# Designing a minibinder for an Aeromonas phage tail assembly protein

The target was a phage tail assembly protein from Aeromonas, possibly a single domain of it.

Target sequence: MEQPSITLTTPIQRGEQVYTELTLTKPAKVAQLRGINTVELLNLNVDALIKFIPRVSTPSLTEQEVGNLDPADLLQAGMVIIGFFIKPEVAFLPA

Starting minibinder: SEIERLHDRMMAAYREMVEVVRAAPGNPRVQMHRRRLLLALSARLTVIEIFEKDGDLEGAEENRRIVAENLRALLGYAEKNLRAARRAANS

A model of the two together, with the target as the first chain:
């Protein structure tokens, strides 16, 4: 099971609870992809990330929380997500 | 079925394109285009895999059809590119 984590530059606060890490899980259900344009997701389109991250994150973020992430944290999450869709043979090919 | 045969063609094109890109031919513009095609093939095959693992066979079959229709031109282009690469290697 692929569950990489990122350390958030700007933690997420929910009342007194503070989350400093975000775990992302490779999608395994069609419902997790519903309404998602995977090409836009692989291009790190912000609107696609806002819709997709809630479906794969632990804690499960709201779209508003994703939209409020530090841009560096959003980019790092996006890079992890790209890895879910790239087969290993492609990931290590030279430029 | 026609869609299963198309999926098989996608897998074959993917595997051959990996080898062509791994060989790293000298034209940077061609290599960059091949890498983009390879990423697109990888992503589409991954999506189909997710549908299959989910067990939604009707949805998976419908999605294969939609993806195949959208990728038929791309697959044809990739196959032409592979033929050109084979001819250049024989020169």
């Amino acid at each position: 099971m692929e569950q990489p984590s990122i350390t958030l530059t700007t933690p997420i606060q929910r009342g007194e609870q503070v989350y400093t890490e975000l775990t992302l899980t490779k999608p395994a259900k069609v419902a997790q992809l519903r309404g998602i344009n995977t090409v836009e997701l692989l291009n790190l389109n912000v609107d696609a990330l806002i819709k997709f991250i809630p479906r794969v994150s632990t804690p499960s973020l709201t779209e508003q929380e994703v939209g409020n992430l530090d841009p560096a944290d959003l980019l790092q999450a996006g890079m992890v997500i790209i890895g879910f869709f790239i087969k290993p043979e492609v990931a290590f090919l030279p430029a | 079925s026609e869609i299963e045969r198309l999926h098989d063609r996608m897998m074959a094109a993917y595997r051959e394109m990996v080898e062509v890109v791994r060989a790293a031919p000298g034209n940077p513009r061609v290599q960059m285009h091949r890498r983009r095609l390879l990423l697109a093939l990888s992503a589409r095959l991954t999506v189909i895999e997710i549908f299959e693992k989910d067990g939604d066979l009707e949805g998976a079959e419908e999605n294969r059809r939609i993806v195949a229709e959208n990728l038929r031109a791309l697959l044809g282009y990739a196959e032409k590119n592979l033929r050109a690469a084979r001819r250049a290697a024989n020169s």

Every structure and outcome here came from a prediction model, and no binding was measured.

## Helix 2 against the target's V90 and F85

We began with L38E, on the binder's second helix, and it was predicted to diminish binding. The leucine had rested against target V90, and with glutamate there the model could not place the binder reliably. The likely trouble was a charge where a greasy side chain had met a greasy surface. The starting design remained our baseline, the best so far.

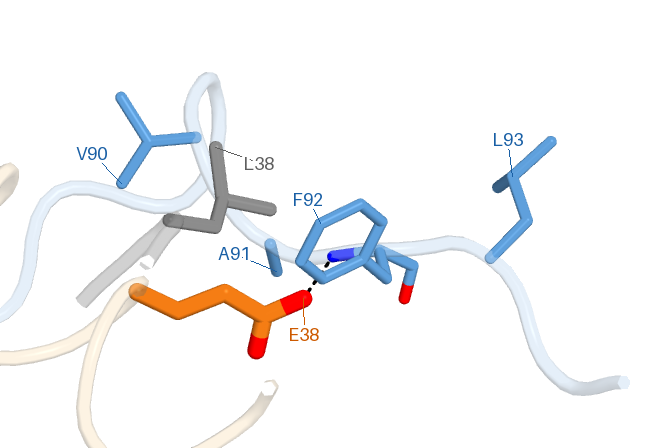
L38E near target V90, A91, F92 and L93, with the old side chain in gray, the new one in orange and the target's residues in blue. Only one of the repeated predictions is pictured each time, with dashes for its possible hydrogen bonds; the text counts only contacts that most of the models share.

Step two paired T46S with F51Y and gave a predicted loss. Serine kept the threonine's packing on target F85 and its hydrogen bond to that residue's backbone, while tyrosine, like phenylalanine, lay against target V30. So the contacts offered no explanation. Either the missing methyl or the added hydroxyl could have been responsible, and we kept neither mutation.

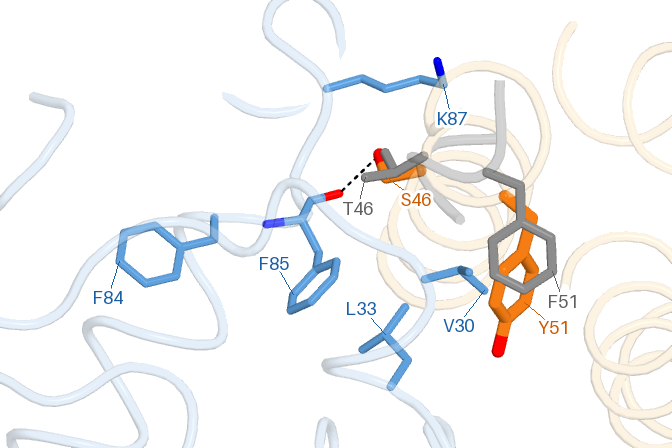
T46S and F51Y, shown with target V30, L33, F84, F85 and K87.

Next came M32R with T46I, a pair predicted to boost binding. Binder position 32 made no lasting contact with the target before or after. At 46, isoleucine gave up the hydrogen bond but spread its packing from target F85 to I86 and K87. Binder N63 also came to rest on target V30. The wider nonpolar contact looked like the explanation, although this step alone could not separate the mutations. Both entered the baseline.

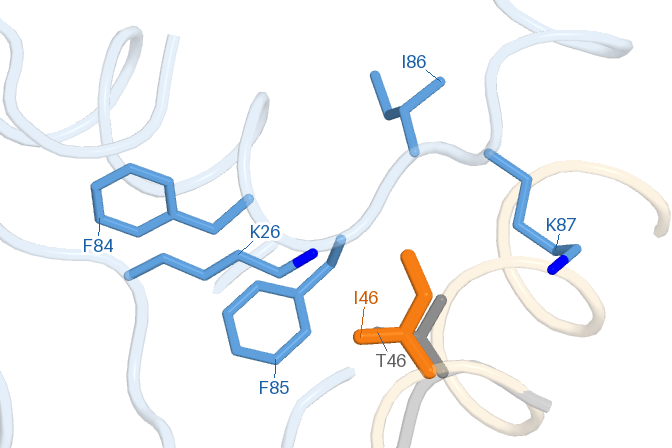
T46I beside target F84, F85, I86 and K87.

L41M, in step four, left predicted binding essentially unchanged. Neither leucine nor methionine held a steady contact with the target. Elsewhere, binder V18 met target E89 and binder I50 met target V30, to no apparent benefit. The baseline stood.

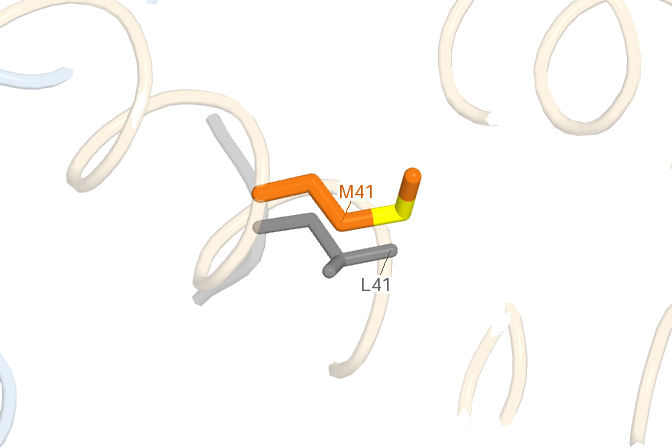
L41M, with no target residue close enough to be drawn.

Step five made the reversion I46T, and the result was a predicted loss. Threonine recovered its hydrogen bond to the backbone of target F85, but lost the packing on I86 and K87. Notice that R32 was still in place, so this comparison isolated position 46. Nonpolar coverage there seemed to be worth more than the hydrogen bond, and isoleucine stayed.

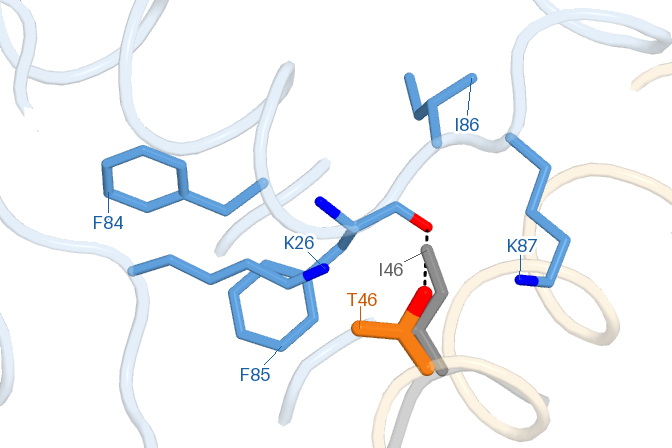
I46T among target F84, F85, I86 and K87.

For step six, L41M returned alongside E79R, on helix 3, and together they brought a predicted gain. Neither position engaged the target steadily, and binder N63 actually lost its contact with target V30, so the contacts could not account for it. Since L41M alone had been neutral, the gain may have come from the charge reversal at 79 or from the combination. We carried both forward.

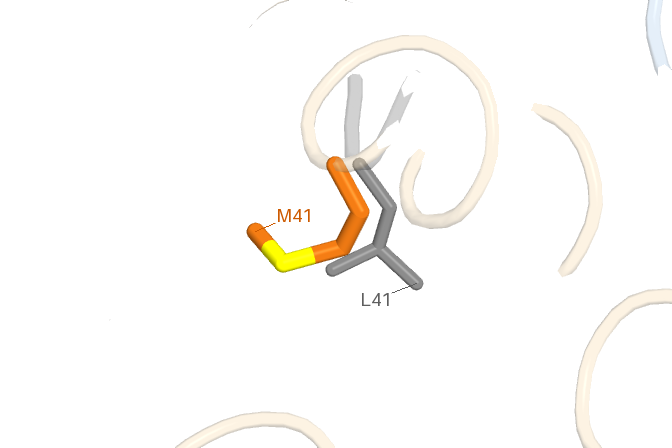
L41M, again with no target residue within drawing range.

I46T with K53E, in step seven, was predicted to diminish binding sharply. Threonine once more traded the broader packing for a hydrogen bond to target F85, while binder position 53 had no stable partner with either charge. Binder R22 came off target L93, and binder I50 left target L33 and picked up V30. The reversion had already been costly alone. K53E may have added to the cost, but the baseline had also changed since then. We dropped the pair.

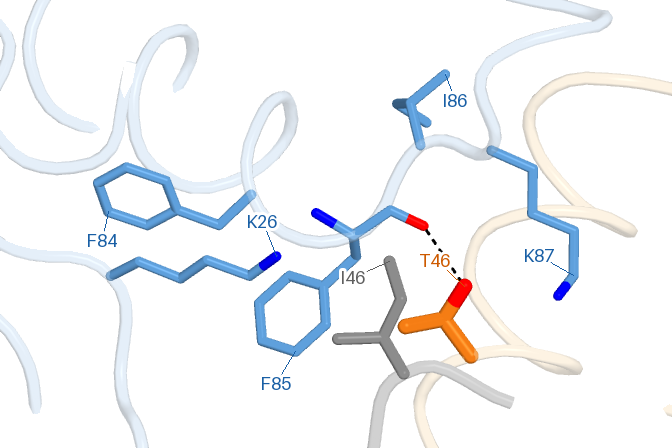
I46T, shown against target K26, F85, I86 and K87.

## Helix 1 and the target's L93

Step eight, R22L, produced a large predicted loss. The binder's arginine had packed against target L93, and you might expect leucine to suit such a neighbor. Yet the variant had no dependable docked position. Perhaps the arginine's reach or charge mattered, but there were no new contacts to examine. The baseline kept R22.

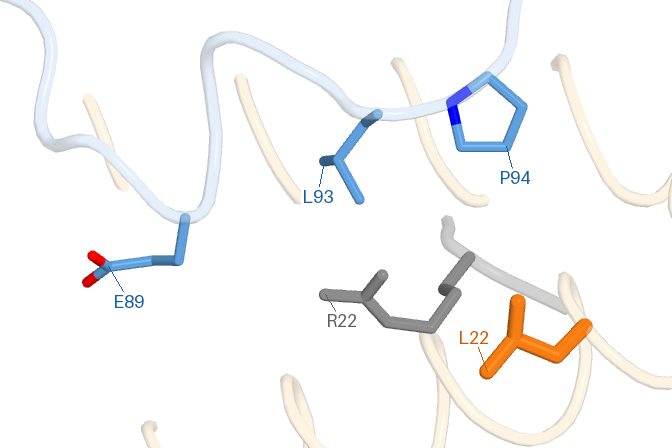
R22L near target E89, L93 and P94, with the variant laid onto the earlier design's pose.

R22Y followed, and it too was predicted to diminish binding greatly. Tyrosine preserved the contact with target L93 and added a hydrogen bond to the backbone of target E89. Binder V21, however, lost its hold on L93, while binder I50 gained target V30. Both replacements had removed a long, flexible, positive side chain, which suggested that this baseline relied on one of those properties. Again arginine stayed.

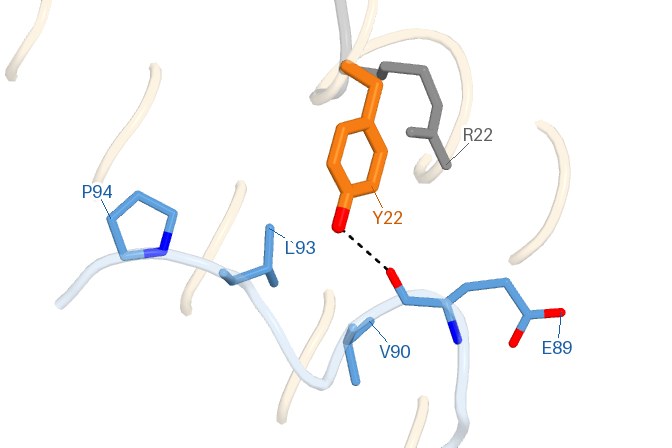
R22Y with target E89, V90, L93 and P94.

## Along helix 2, from the target's V30 to its tail

Step ten combined F51Y with A68E, for a heavy predicted loss. Binder F51 had sat on target V30, while A68, on helix 3, had no regular contact. After the change, the model found no convincing arrangement for the complex. F51Y had now appeared in two losing pairs, hinting that a hydroxyl was unwelcome beside that valine, but it was never tested alone. Both mutations were discarded.

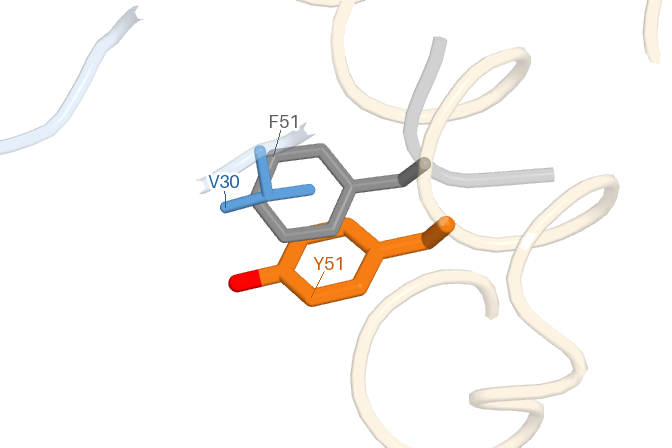
F51Y next to target V30.

With A43L and E49Q, in step eleven, predicted binding held about level. The binder's alanine had packed on target F85 and shared a backbone hydrogen bond with it. Leucine lost that bond but reached target T38, V39 and L42 as well as F85. Glutamine, being uncharged, gave up the salt bridge from binder position 49 to target K87. The binder also shifted, with its Y14 leaving target E89 and V90 and its E62 pairing with target R34. Gains and losses may have canceled, and the baseline did not change.

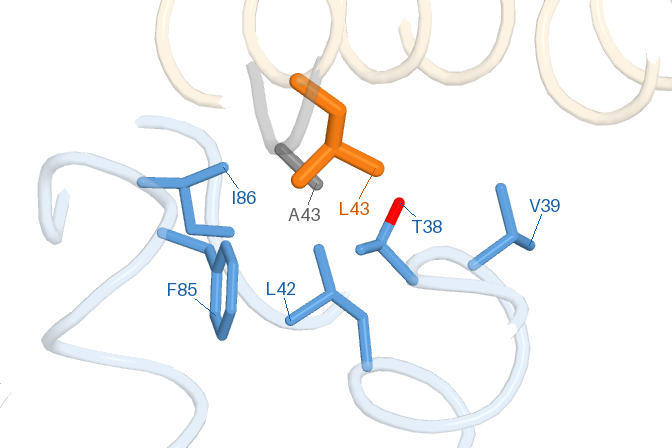
A43L facing target T38, V39, L42 and F85.

Then came R44F, predicted to boost binding substantially. Here is the puzzle: neither the arginine nor the phenylalanine touched the target consistently. What changed was how the binder sat. Its Y14 moved from target E89 and V90 to L93, and its own R34 formed hydrogen bonds to the backbone of target L93 and P94. The effect was presumably indirect, perhaps through different packing among the binder's helices. This design became the baseline.

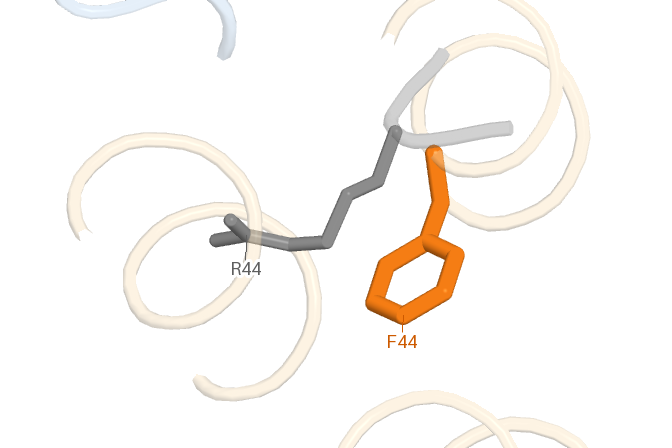
R44F, with no target residue near enough to appear.

Step thirteen, I46W with A73Q, registered a predicted loss. In the new orientation, binder I46 had packed on target F85 and K87. Tryptophan kept F85, reached target K26 and F84, and hydrogen-bonded to the F84 backbone, but it let go of K87. On helix 3, A73 had only grazed target N37 and V39, whereas glutamine settled against N37. Binder I50 lost target P27. The bulky ring may have fitted less well, though the glutamine could equally have been the cause. Neither was retained.

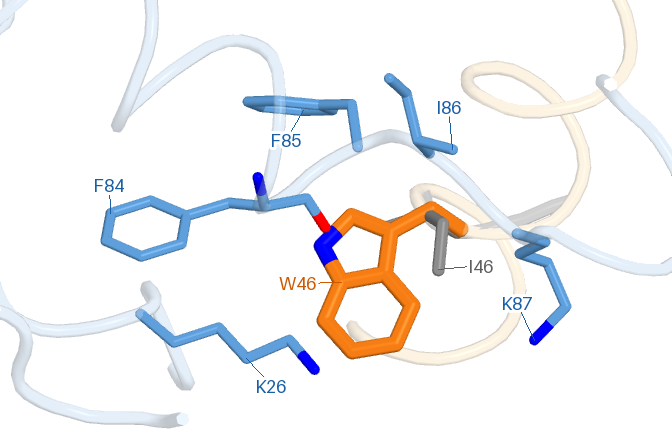
I46W among target K26, F84, F85 and K87.

A large predicted loss followed R34L with A43V, in step fourteen. Binder R34 had bonded to the backbone of target L93 and P94 and rested on A95, while binder A43 had fitted against target L42 and F85. The variant could not be docked with any certainty. A leucine side chain cannot make those hydrogen bonds, and a branched valine might have crowded the close approach to F85. We could not divide the blame, and the baseline stood.

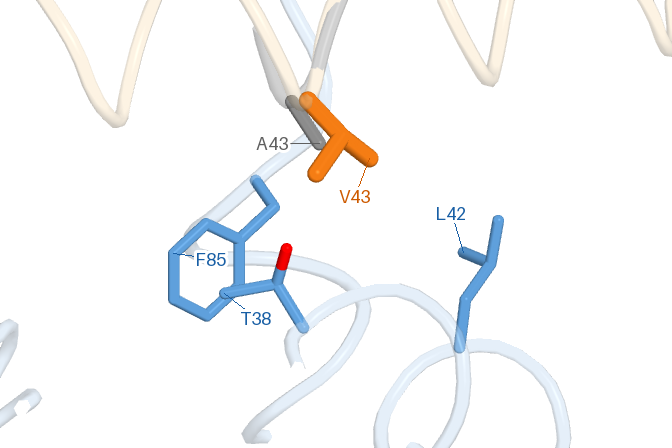
A43V near target T38, L42 and F85.

## Helix 3 and the target's V30 to L42

N63E, in step fifteen, made no appreciable difference to predicted binding. Asparagine and glutamate both leaned on target V30, so this binder position seemed able to tolerate a charge, perhaps because the tip could remain in water. We kept the asparagine.

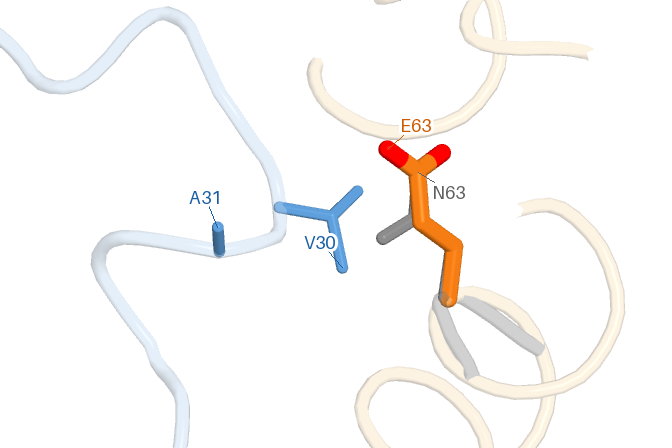
N63E beside target V30 and A31.

Step sixteen joined I66L to L74Y and was predicted to diminish binding. At binder position 66, leucine kept target V30 and R34 but lost L33. At 74, tyrosine added target L42 to the existing contacts with T38 and V39. Meanwhile, binder N70 lost its hydrogen bonds to the backbone of target I36 and T38. Either change in shape might have nudged the helix out of place, and neither was adopted.

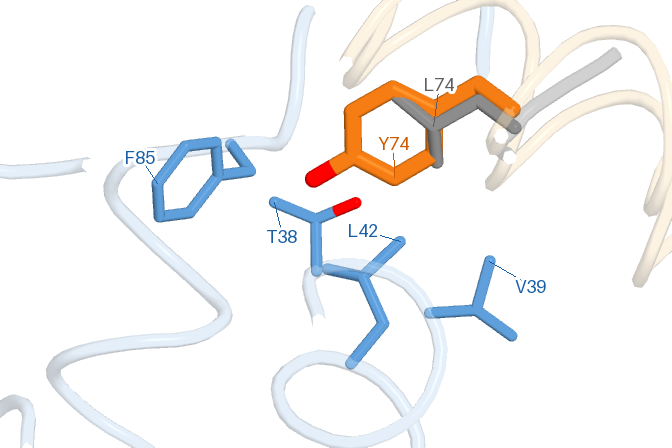
L74Y with target T38, V39, L42 and F85.

## What this target wants

The best design was the one from step twelve, carrying M32R, L41M, R44F, T46I and E79R. It showed a large predicted gain over the start, and its interface was modelled with confidence.

Final sequence: SEIERLHDRMMAAYREMVEVVRAAPGNPRVQRHRRRLLLAMSAFLIVIEIFEKDGDLEGAEENRRIVAENLRALLGYARKNLRAARRAANS

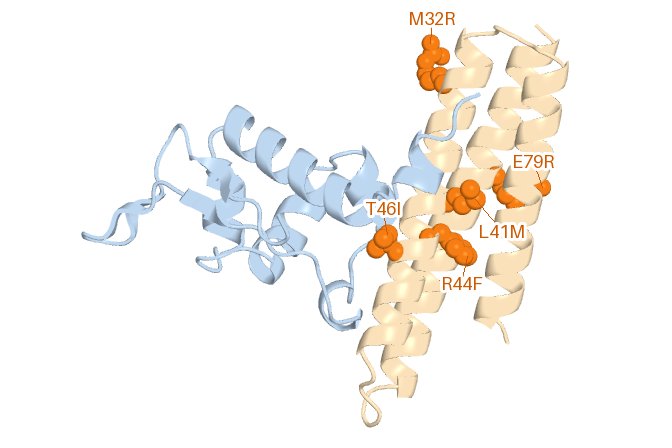
The whole final complex, with the target in pale blue, the binder in pale orange and the side chains that differ from the start as orange spheres.

The predictions favored a nonpolar face on binder helix 2. The clearest case was isoleucine at 46, against target F85 and K87, which outdid threonine despite making no hydrogen bond. Binder L38, finally on target A91 and L93, was better left as leucine than made acidic. Binder V47, I50, F51 and I66 covered the patch around target V30 and L33, and L74 lay on target T38 and V39, though none of these was tested singly.

Polar side chains completed the modelled interface. Binder R34, S42 and N70 held the target's backbone, and binder E49, D54 and E62 paired with target K87, K29 and R34, respectively. The predictions also favored phenylalanine at binder position 44, which had no steady contact, and arginine at 22, at least before the binder shifted.

What they argued against was glutamate at 38, threonine at 46, and leucine or tyrosine at 22. Tyrosine at 51 or 74, serine or tryptophan at 46, and leucine at 34 deserved milder suspicion, having lost only in pairs. And more contacts did not reliably mean better predicted binding: the favored changes had to suit the way the whole binder sat.